The binder covers a largely hydrophobic surface of a NIPSNAP domain-containing protein from Sphingomonadaceae, where a helix, neighbouring strands and a loop meet.

Target sequence: MLTELRRYAIEPGHMDAMHVRMHEMLFPMFREHGIPAPRAIWENRDESSTLTWMIDWPSFERRLAAWTSFAPLFAAARRAEGTPEIVTRTTLTMIAPWPGHVPGFTSDGGCEALWLVQPRIGFGAAFMALCEAEIFPRFRDAGASAVSASNLLFGPLPMATVFLSWPDAAARVAGYDAIRQAAMPAALAEALLGDGARFGDRGNWEGLDRATYLPRAQAE

Starting minibinder, 68 residues: GVDIEKVKKYLLENGIDLSLEEIELYLGEFNDEEVKKYYGSSEELARYIAFFIIQQNEDLMDKWLERQ

Backbone model:
């Protein structure tokens, strides 16, 4: 099973319209074209204006067939609608979980965070070992209730994708501030040097808030 | 691993002319073994990767759509 992580940058002020498009246009078309119902959908309205969502595919072949069937009809539907486009950037990746991890979370909690981090070439195994031994325990000490790490199969490379879950919004804020202010371990700094993936670096950390539209689509 | 010459060929058939270096940026050394783990030596793997590359960029997607 392959997990596809999709991130849409949304024109500020248009997140509600994007949720309407997801629910009223995209989800019906996904059913028609064999695109699985998304396992999770999150939003970030205030910092990044981003919709983040995940699809689990049975195979690359099924993924290719579904998207190639869908794309021309979606383009035609958008032309017929005639409204200005509100998705300003799309980033998509295929992810594979680290040993003992699952690929991301379901959006049941509603207080998640995403840490996107790029180890230096040749440091992937050392970075993973460091995360398991030192970094993830520090995240848990800062109040994270769960951690799920994955590597990219395709996409902006090389990159690790780390999801964190928090008990509530206040815990996430406090934990994120503590993590951002922590001194970086020397081994972590060595593994990440020059790649811009530092604690507190812009674009490396992002809050994920649950979108409430997903659970009914999963039943279909 | 991945046959990047076949990836380039599929892209060219769809009007998309990327260099081998540009294609390699999408594949990344870090994840090569993970890709093989899921779809090792599949003859169709190059097609799956080429379409994934097309989906990364609106201009590439537009070129692909024009040929459909």
């Amino acid at each position: 099973m392959l997990t596809e992580l999709r991130r849409y940058a949304i024109e500020p002020g248009h997140m509600d319209a994007m949720h309407v498009r997801m629910h009223e246009m995209l989800f019906p078309m996904f059913r028609e074209h064999g695109i699985p119902a998304p396992r999770a959908i999150w939003e970030n309205r205030d910092e990044s204006s981003t919709l983040t969502w995940m699809i689990d595919w049975p195979s690359f072949e099924r993924r290719l067939a579904a998207w190639t069937s869908f794309a021309p009809l979606f383009a035609a539907a958008r032309r017929a609608e005639g409204t200005p486009e509100i998705v300003t950037r799309t980033t998509l990746t295929m992810i594979a979980p680290w040993p003992g991890h699952v690929p991301g979370f379901t959006s049941d909690g509603g207080c998640e965070a995403l840490w996107l981090v790029q180890p230096r070439i040749g440091f992937g195994a050392a970075f993973m070992a460091l995360c398991e031994a030192e970094i993830f325990p520090r995240f848990r000490d800062a109040g994270a209730s769960a951690v799920s790490a994955s590597n990219l199969l395709f996409g902006p490379l090389p990159m690790a994708t780390v999801f964190l879950s928090w008990p509530d919004a206040a815990a996430r804020v406090a934990g994120y501030d503590a993590i951002r202010q922590a001194a970086m371990p020397a081994a972590l700094a060595e593994a990440l040097l020059g790649d811009g993936a530092r604690f507190g670096d812009r674009g490396n950390w992002e809050g994920l808030d649950r979108a409430t539209y997903l659970p009914r689509a999963q039943a279909e | 691993g991945v046959d990047i010459e076949k990836v380039k060929k599929y892209l060219l058939e769809n009007g998309i002319d990327l260099s081998l270096e540009e294609i390699e940026l999408y594949l990344g050394e870090f994840n090569d073994e993970e890709v093989k783990k899921y779809y090792g030596s599949s003859e169709e793997l190059a097609r799956y990767i080429a379409f994934f590359i097309i989906q990364q960029n609106e201009d590439l997607m537009d070129k692909w759509l024009e040929r459909q």

On the target, the helix presents Phe60, Leu64 and Trp67 alongside the charged Glu61 and Arg63. A strand supplies Leu92 and Met94, and the loop carries Leu153, Phe154 and Gly155. All structures and effects on binding described here are computed, not measured. Each variant mutates the parent, meaning the best binder so far, and is compared with it.

## Variant 1

Tyr26His and Glu58Ile replace peripheral residues: Tyr26 grazes target Phe154 and Gly155, and Glu58 grazes target Val87. The pair is predicted to be damaging and is dropped. His26 has no stable contact and Ile58 remains marginal, so the contacts offer little explanation.

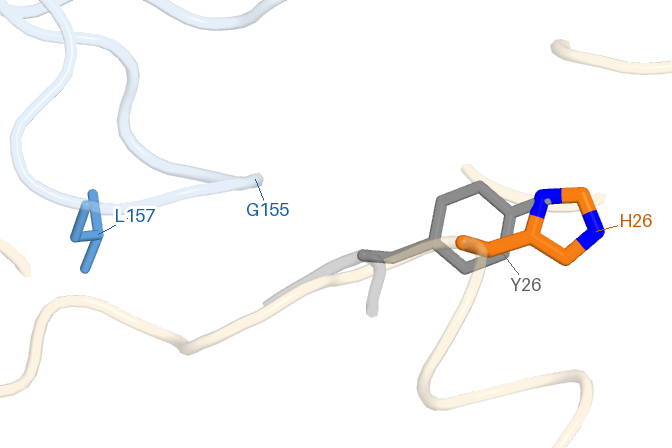
Tyr26His near target Gly155 and Leu157, with the old side chain gray, the new one orange and target residues blue. Here and below, any dashes link polar atoms that lie close in one sampled model; the text counts only contacts that most of the models share.

## Variant 2

Leu20Asp alters a residue without stable target contact, and Ile49Leu one that rests on target Phe154. The modelled interface improves, making this the parent. Leu49 still meets Phe154, while binder Gly28 gains a backbone hydrogen bond to target Leu153 and binder Tyr26 settles against target Gly155 and Pro156. Leucine's different branching may seat the loop better, although neither mutation is tested alone.

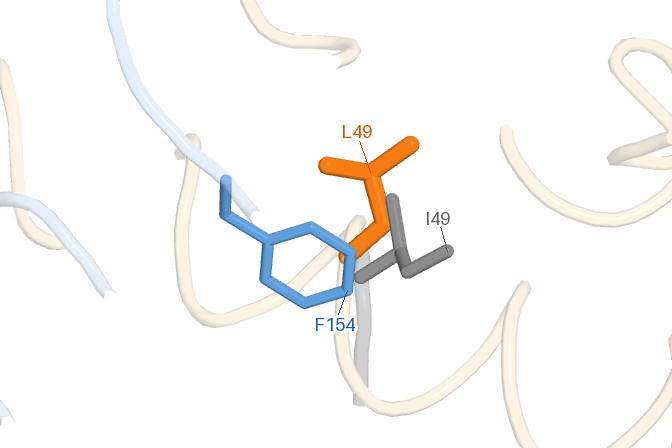
Ile49Leu beside target Phe154.

## Variant 3

Leu25Asp, Glu29Gly and Phe30Trp come together. Leu25 and Glu29 only brush the target, whereas Phe30 lies against target Leu153. The combination is predicted to be tolerated, without gain, and the parent stays. Trp30 contacts target Phe154, and the backbone bond to target Gly155 passes from binder Tyr26 to Leu27, suggesting an even exchange.

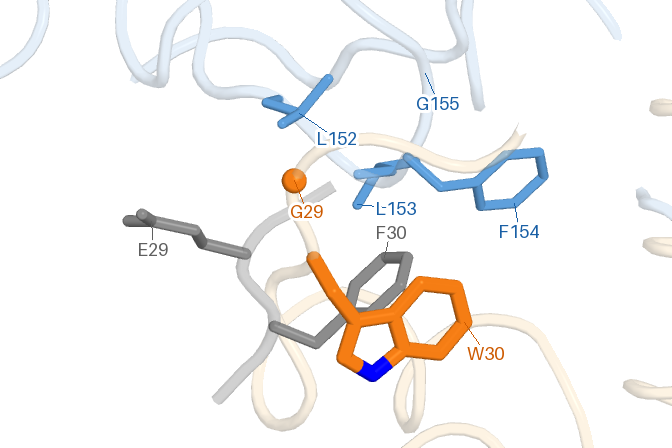
Phe30Trp and Glu29Gly near target Leu152 to Gly155, with the old binder superposed on the new pose.

## Variant 4

The mutations are Glu29Asp, Asn31Arg and Tyr48Phe. Glu29 skims target Ile121, Asn31 has no lasting partner, and Tyr48 contacts target Phe60, Glu61, Leu64 and Phe154. This variant is superior by the score and becomes the parent. Arg31 lies against target Leu153 and pairs backbones with it, while Phe48 keeps the helix contacts. Shedding a hydroxyl may suit this nonpolar patch, but the added backbone bond could matter as much.

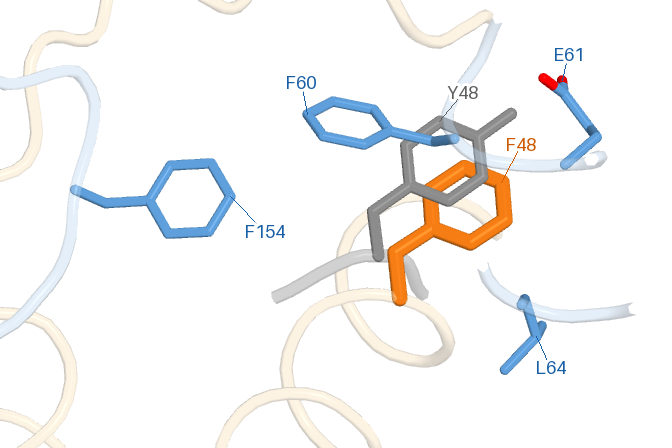
Tyr48Phe among target Phe60, Glu61, Leu64 and Phe154.

## Variant 5

Asp29Phe, Tyr38Trp and Arg47Ile are combined. Tyr38 sits against target Leu2 and Phe60, while Asp29 and Arg47 make only glancing contacts. The modelled interface deteriorates sharply, and the parent is retained. The binder cannot be placed reliably. Tryptophan may be too bulky at position 38, but the cause is unresolved.

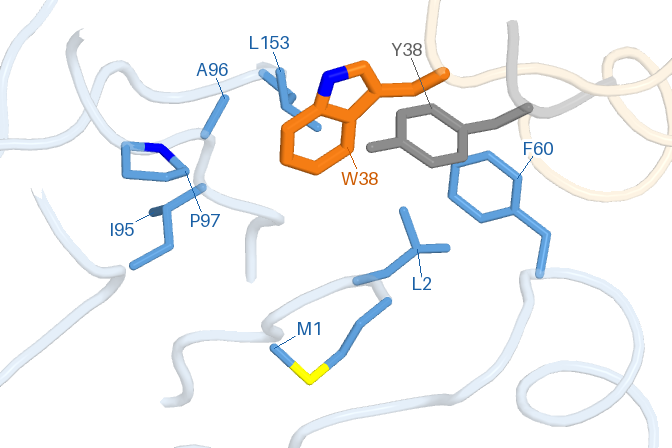
Tyr38Trp near target Met1, Leu2, Phe60 and Leu153.

## Variant 6

This variant carries Gly28Glu, Arg31Trp and Gln56Met. Gly28 grazes target Gly155, while Arg31 and Gln56 hydrogen-bond to the backbones of target Leu153 and Leu92, respectively. The set is predicted to be severely damaging and is discarded. No dependable complex emerges; losing glycine's flexibility or glutamine's polar amide could contribute.

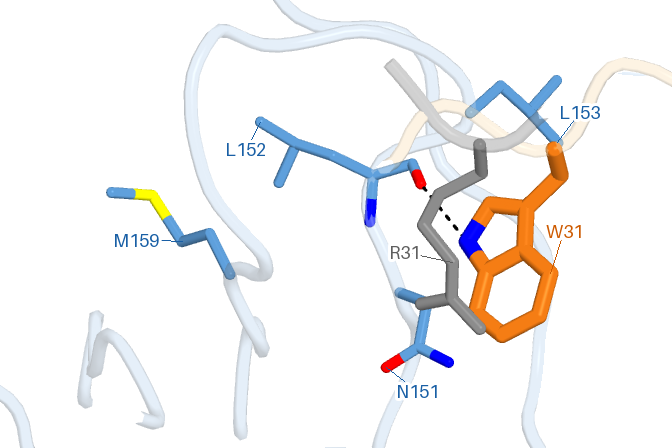
Arg31Trp near target Asn151, Leu152, Leu153 and Met159.

## Variant 7

Leu27Gln, Glu34Leu and Trp64His span the interface. Leu27 pairs backbones with target Gly155, Glu34 touches target Leu153, and Trp64 covers target Thr68 and Pro72. By the score, the variant is far inferior to the parent. Gln27 loses the bond, Leu34 and His64 disengage, and binder Arg31 releases target Leu153. Loosening at both loop and helix probably outweighs the contacts gained elsewhere.

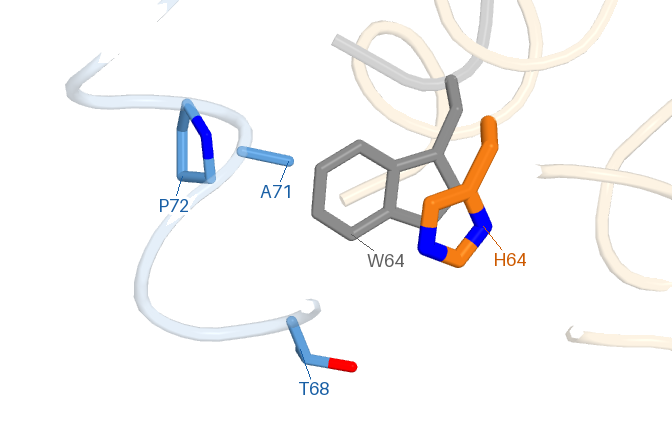
Trp64His beside target Thr68, Ala71 and Pro72.

## Variant 8

Asp29Val, Glu34Phe and Tyr38Leu replace residues that respectively skim the target loop, touch target Leu153, and meet target Leu2 and Phe60. Together they are predicted to be strongly damaging, so the parent stands. The binding arrangement becomes uncertain. Variant 5 also replaces Asp29 and Tyr38, suggesting that one or both matter.

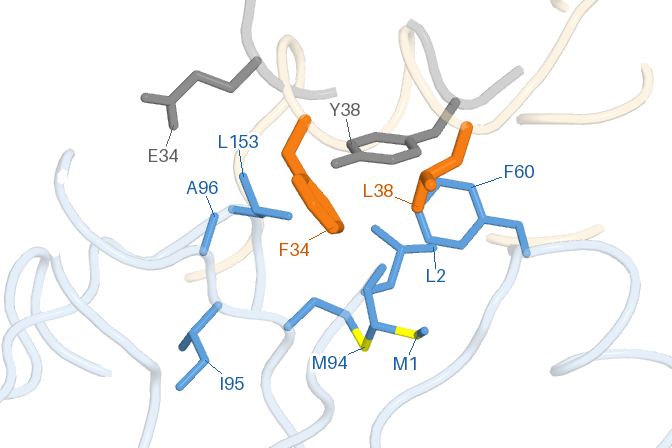
Tyr38Leu and Glu34Phe near target Leu2, Phe60 and Leu153, with the variant superposed on the parent's pose.

## Variant 9

Tyr26Lys, Arg31Asp and Trp64Phe alter a light contact with target Gly155 and Pro156, the backbone bond to target Leu153, and the cover over target Thr68 and Pro72. The modelled interface fares about the same, and the parent is kept. Asp31 preserves the bond, which needs only main-chain atoms, and Phe64 still reaches Thr68. A new backbone bond from binder Asp29 to target Gly155 may offset lost packing.

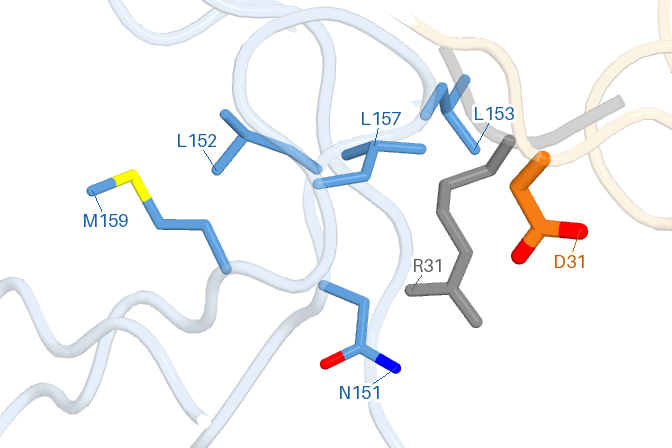
Arg31Asp near target Asn151, Leu153 and Leu157.

## Variant 10

Arg31Asn restores the starting residue opposite target Leu153, while Ser42Asp and Asp59Glu change positions lacking stable target contacts. The combination is predicted to be advantageous and becomes the parent. Asn31 keeps both the backbone bond and the packing with Leu153, which binder Tyr38 now also touches. Binder Asp29 bonds to target Gly155 and rests on target Leu157. A closer fit to the loop is a plausible reason, though no single mutation can be credited.

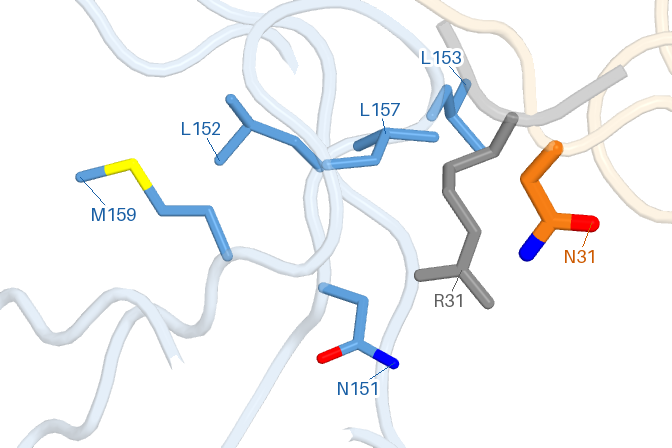
Arg31Asn near target Asn151, Leu153 and Leu157.

## Variant 11

Leu27Phe changes a backbone partner of target Gly155, and Phe48Tyr a ring lodged among target Phe60, Arg63, Met94 and Phe154. The modelled interface deteriorates greatly, and neither mutation is kept. Phe27 meets target Phe154, but binder positions 27 and 29 lose their bonds to Gly155. Tyr48 leaves Met94 and Phe154 for target Glu61 and Leu64. Its hydroxyl may resist burial, consistent with variant 4, or Phe27 may disturb the backbone pairing.

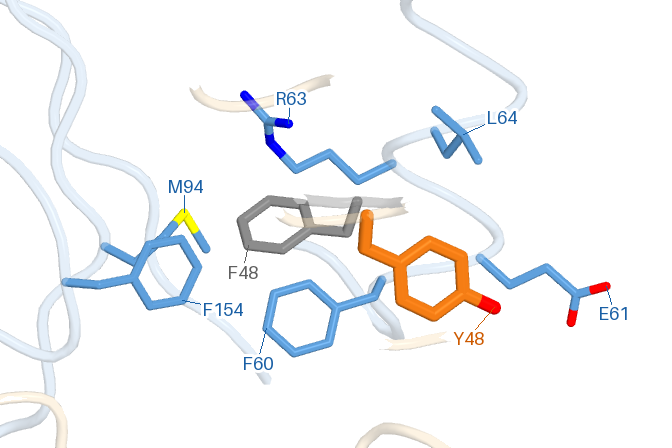
Phe48Tyr among target Phe60, Arg63, Leu64, Met94 and Phe154.

## Variant 12

Arg47Leu, Phe51Ala and Gln56Trp share the binder's fourth helix. Phe51 spans target Leu64, Trp67 and Thr68, while Arg47 and Gln56 just reach target Leu64 and Leu92. The variant is markedly inferior by the score and is set aside. It has no reliable placement, possibly because alanine leaves a hydrophobic gap or tryptophan crowds the target strand.

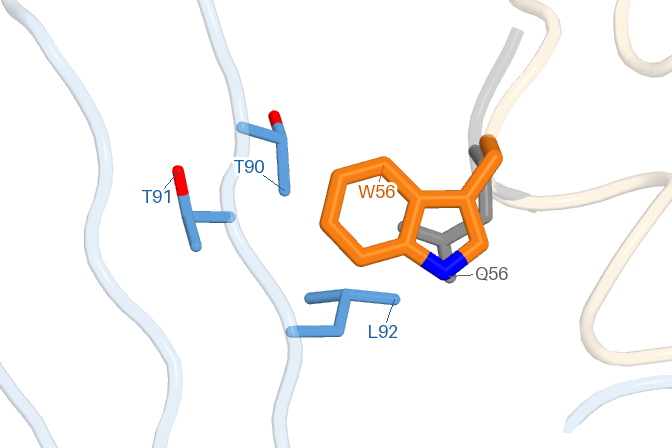
Gln56Trp near target Thr90, Thr91 and Leu92, with the variant superposed on the parent's pose.

## Variant 13

Phe30Tyr, Gln55Phe and Gln56Asp are introduced. Phe30 lies on target Phe154, Gln55 hydrogen-bonds to target Arg63, and Gln56 brushes target Leu92. These mutations are predicted to be highly damaging and are not adopted. The complex is too uncertain to assign contacts, but phenylalanine cannot reproduce glutamine's side-chain hydrogen bond, which may be part of the cost.

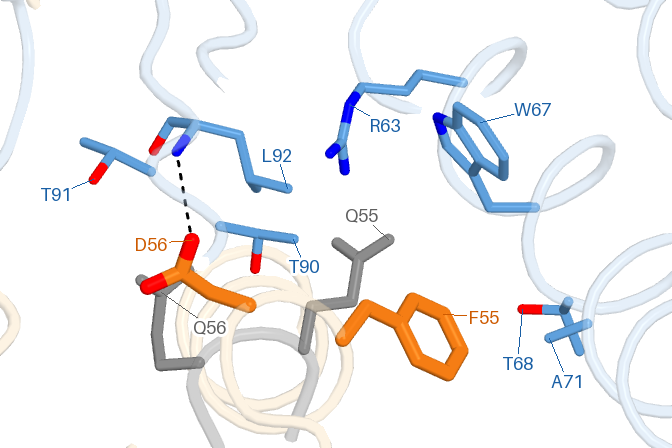
Gln55Phe and Gln56Asp near target Arg63, Trp67 and Leu92.

## Variant 14

Leu27Ile, Phe48Leu and Phe52Glu affect a backbone partner of target Gly155 and two rings that share target Met94 and Phe154. Phe52 also touches target Leu92. The result is far inferior by the score, leaving the parent in place. Ile27 keeps its bond and Glu52 forms a salt bridge with target Arg63, but neither Leu48 nor Glu52 packs against Met94. The charge pair apparently cannot repay the lost hydrophobic and loop contacts.

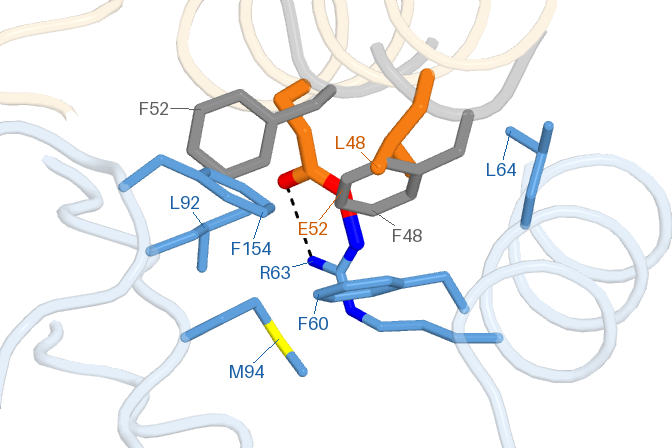
Phe48Leu and Phe52Glu among target Phe60, Arg63, Leu92, Met94 and Phe154.

## Variant 15

Leu27Met changes the same partner of target Gly155, and Phe51Leu the ring across target Leu64, Trp67 and Thr68. The modelled interface deteriorates steeply, and the pair is rejected. Met27 retains the backbone bond, whereas Leu51 only skims the target helix. Losing the ring is the likelier cause, in keeping with variant 12, though position 27 may contribute.

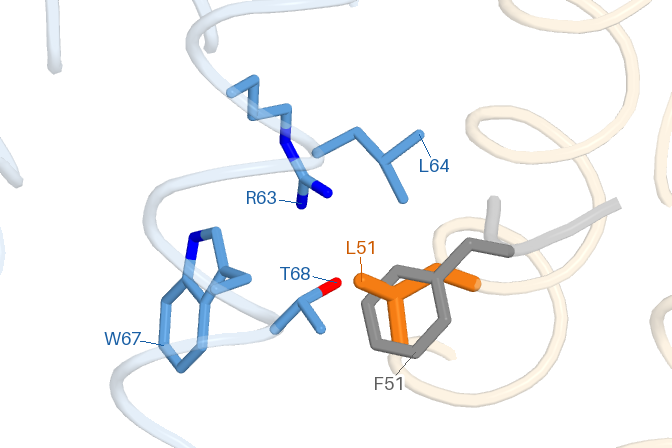
Phe51Leu beside target Arg63, Leu64, Trp67 and Thr68.

## The resulting design

Variant 10 is the best overall and is far superior to the start by the score, with a confidently predicted interface. It carries Leu20Asp, Glu29Asp, Ser42Asp, Tyr48Phe, Ile49Leu and Asp59Glu, with position 31 back to asparagine.

Final sequence: GVDIEKVKKYLLENGIDLSDEEIELYLGDFNDEEVKKYYGSDEELARFLAFFIIQQNEELMDKWLERQ

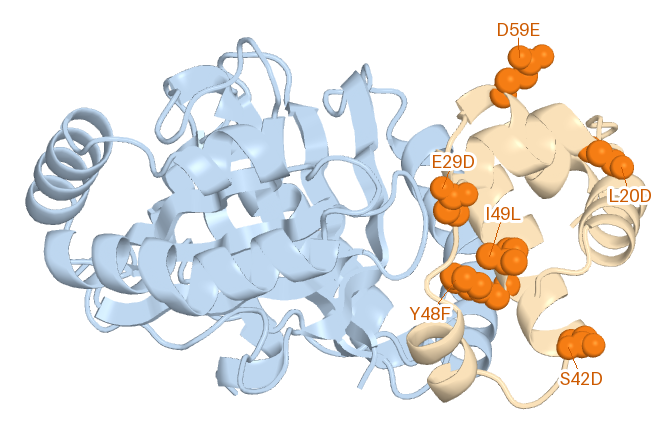
The final complex, with the target pale blue, the binder pale orange and side chains that differ from the start as orange spheres.

Because mutations always come in groups, preferences at individual positions are inferences. The predictions favor a hydrophobic binder centre: phenylalanines at 48, 51 and 52 and leucine at 49, covering target Phe60, Leu64, Trp67, Leu92, Met94 and Phe154. Around it, they favor Tyr38 against target Leu2 and Phe60, Gln55 bonding to target Arg63, and tryptophan, or perhaps phenylalanine, at 64 near target Thr68.

They also favor backbone pairing with target Gly155 and Leu153, supplied by binder Leu27, Asp29 and Asn31. Position 31 keeps its bond with several polar side chains, whereas every variant replacing Leu27 is predicted to be much worse. The predictions argue against shrinking the central rings, adding a hydroxyl or charge among them, and disturbing the pairing along the target loop.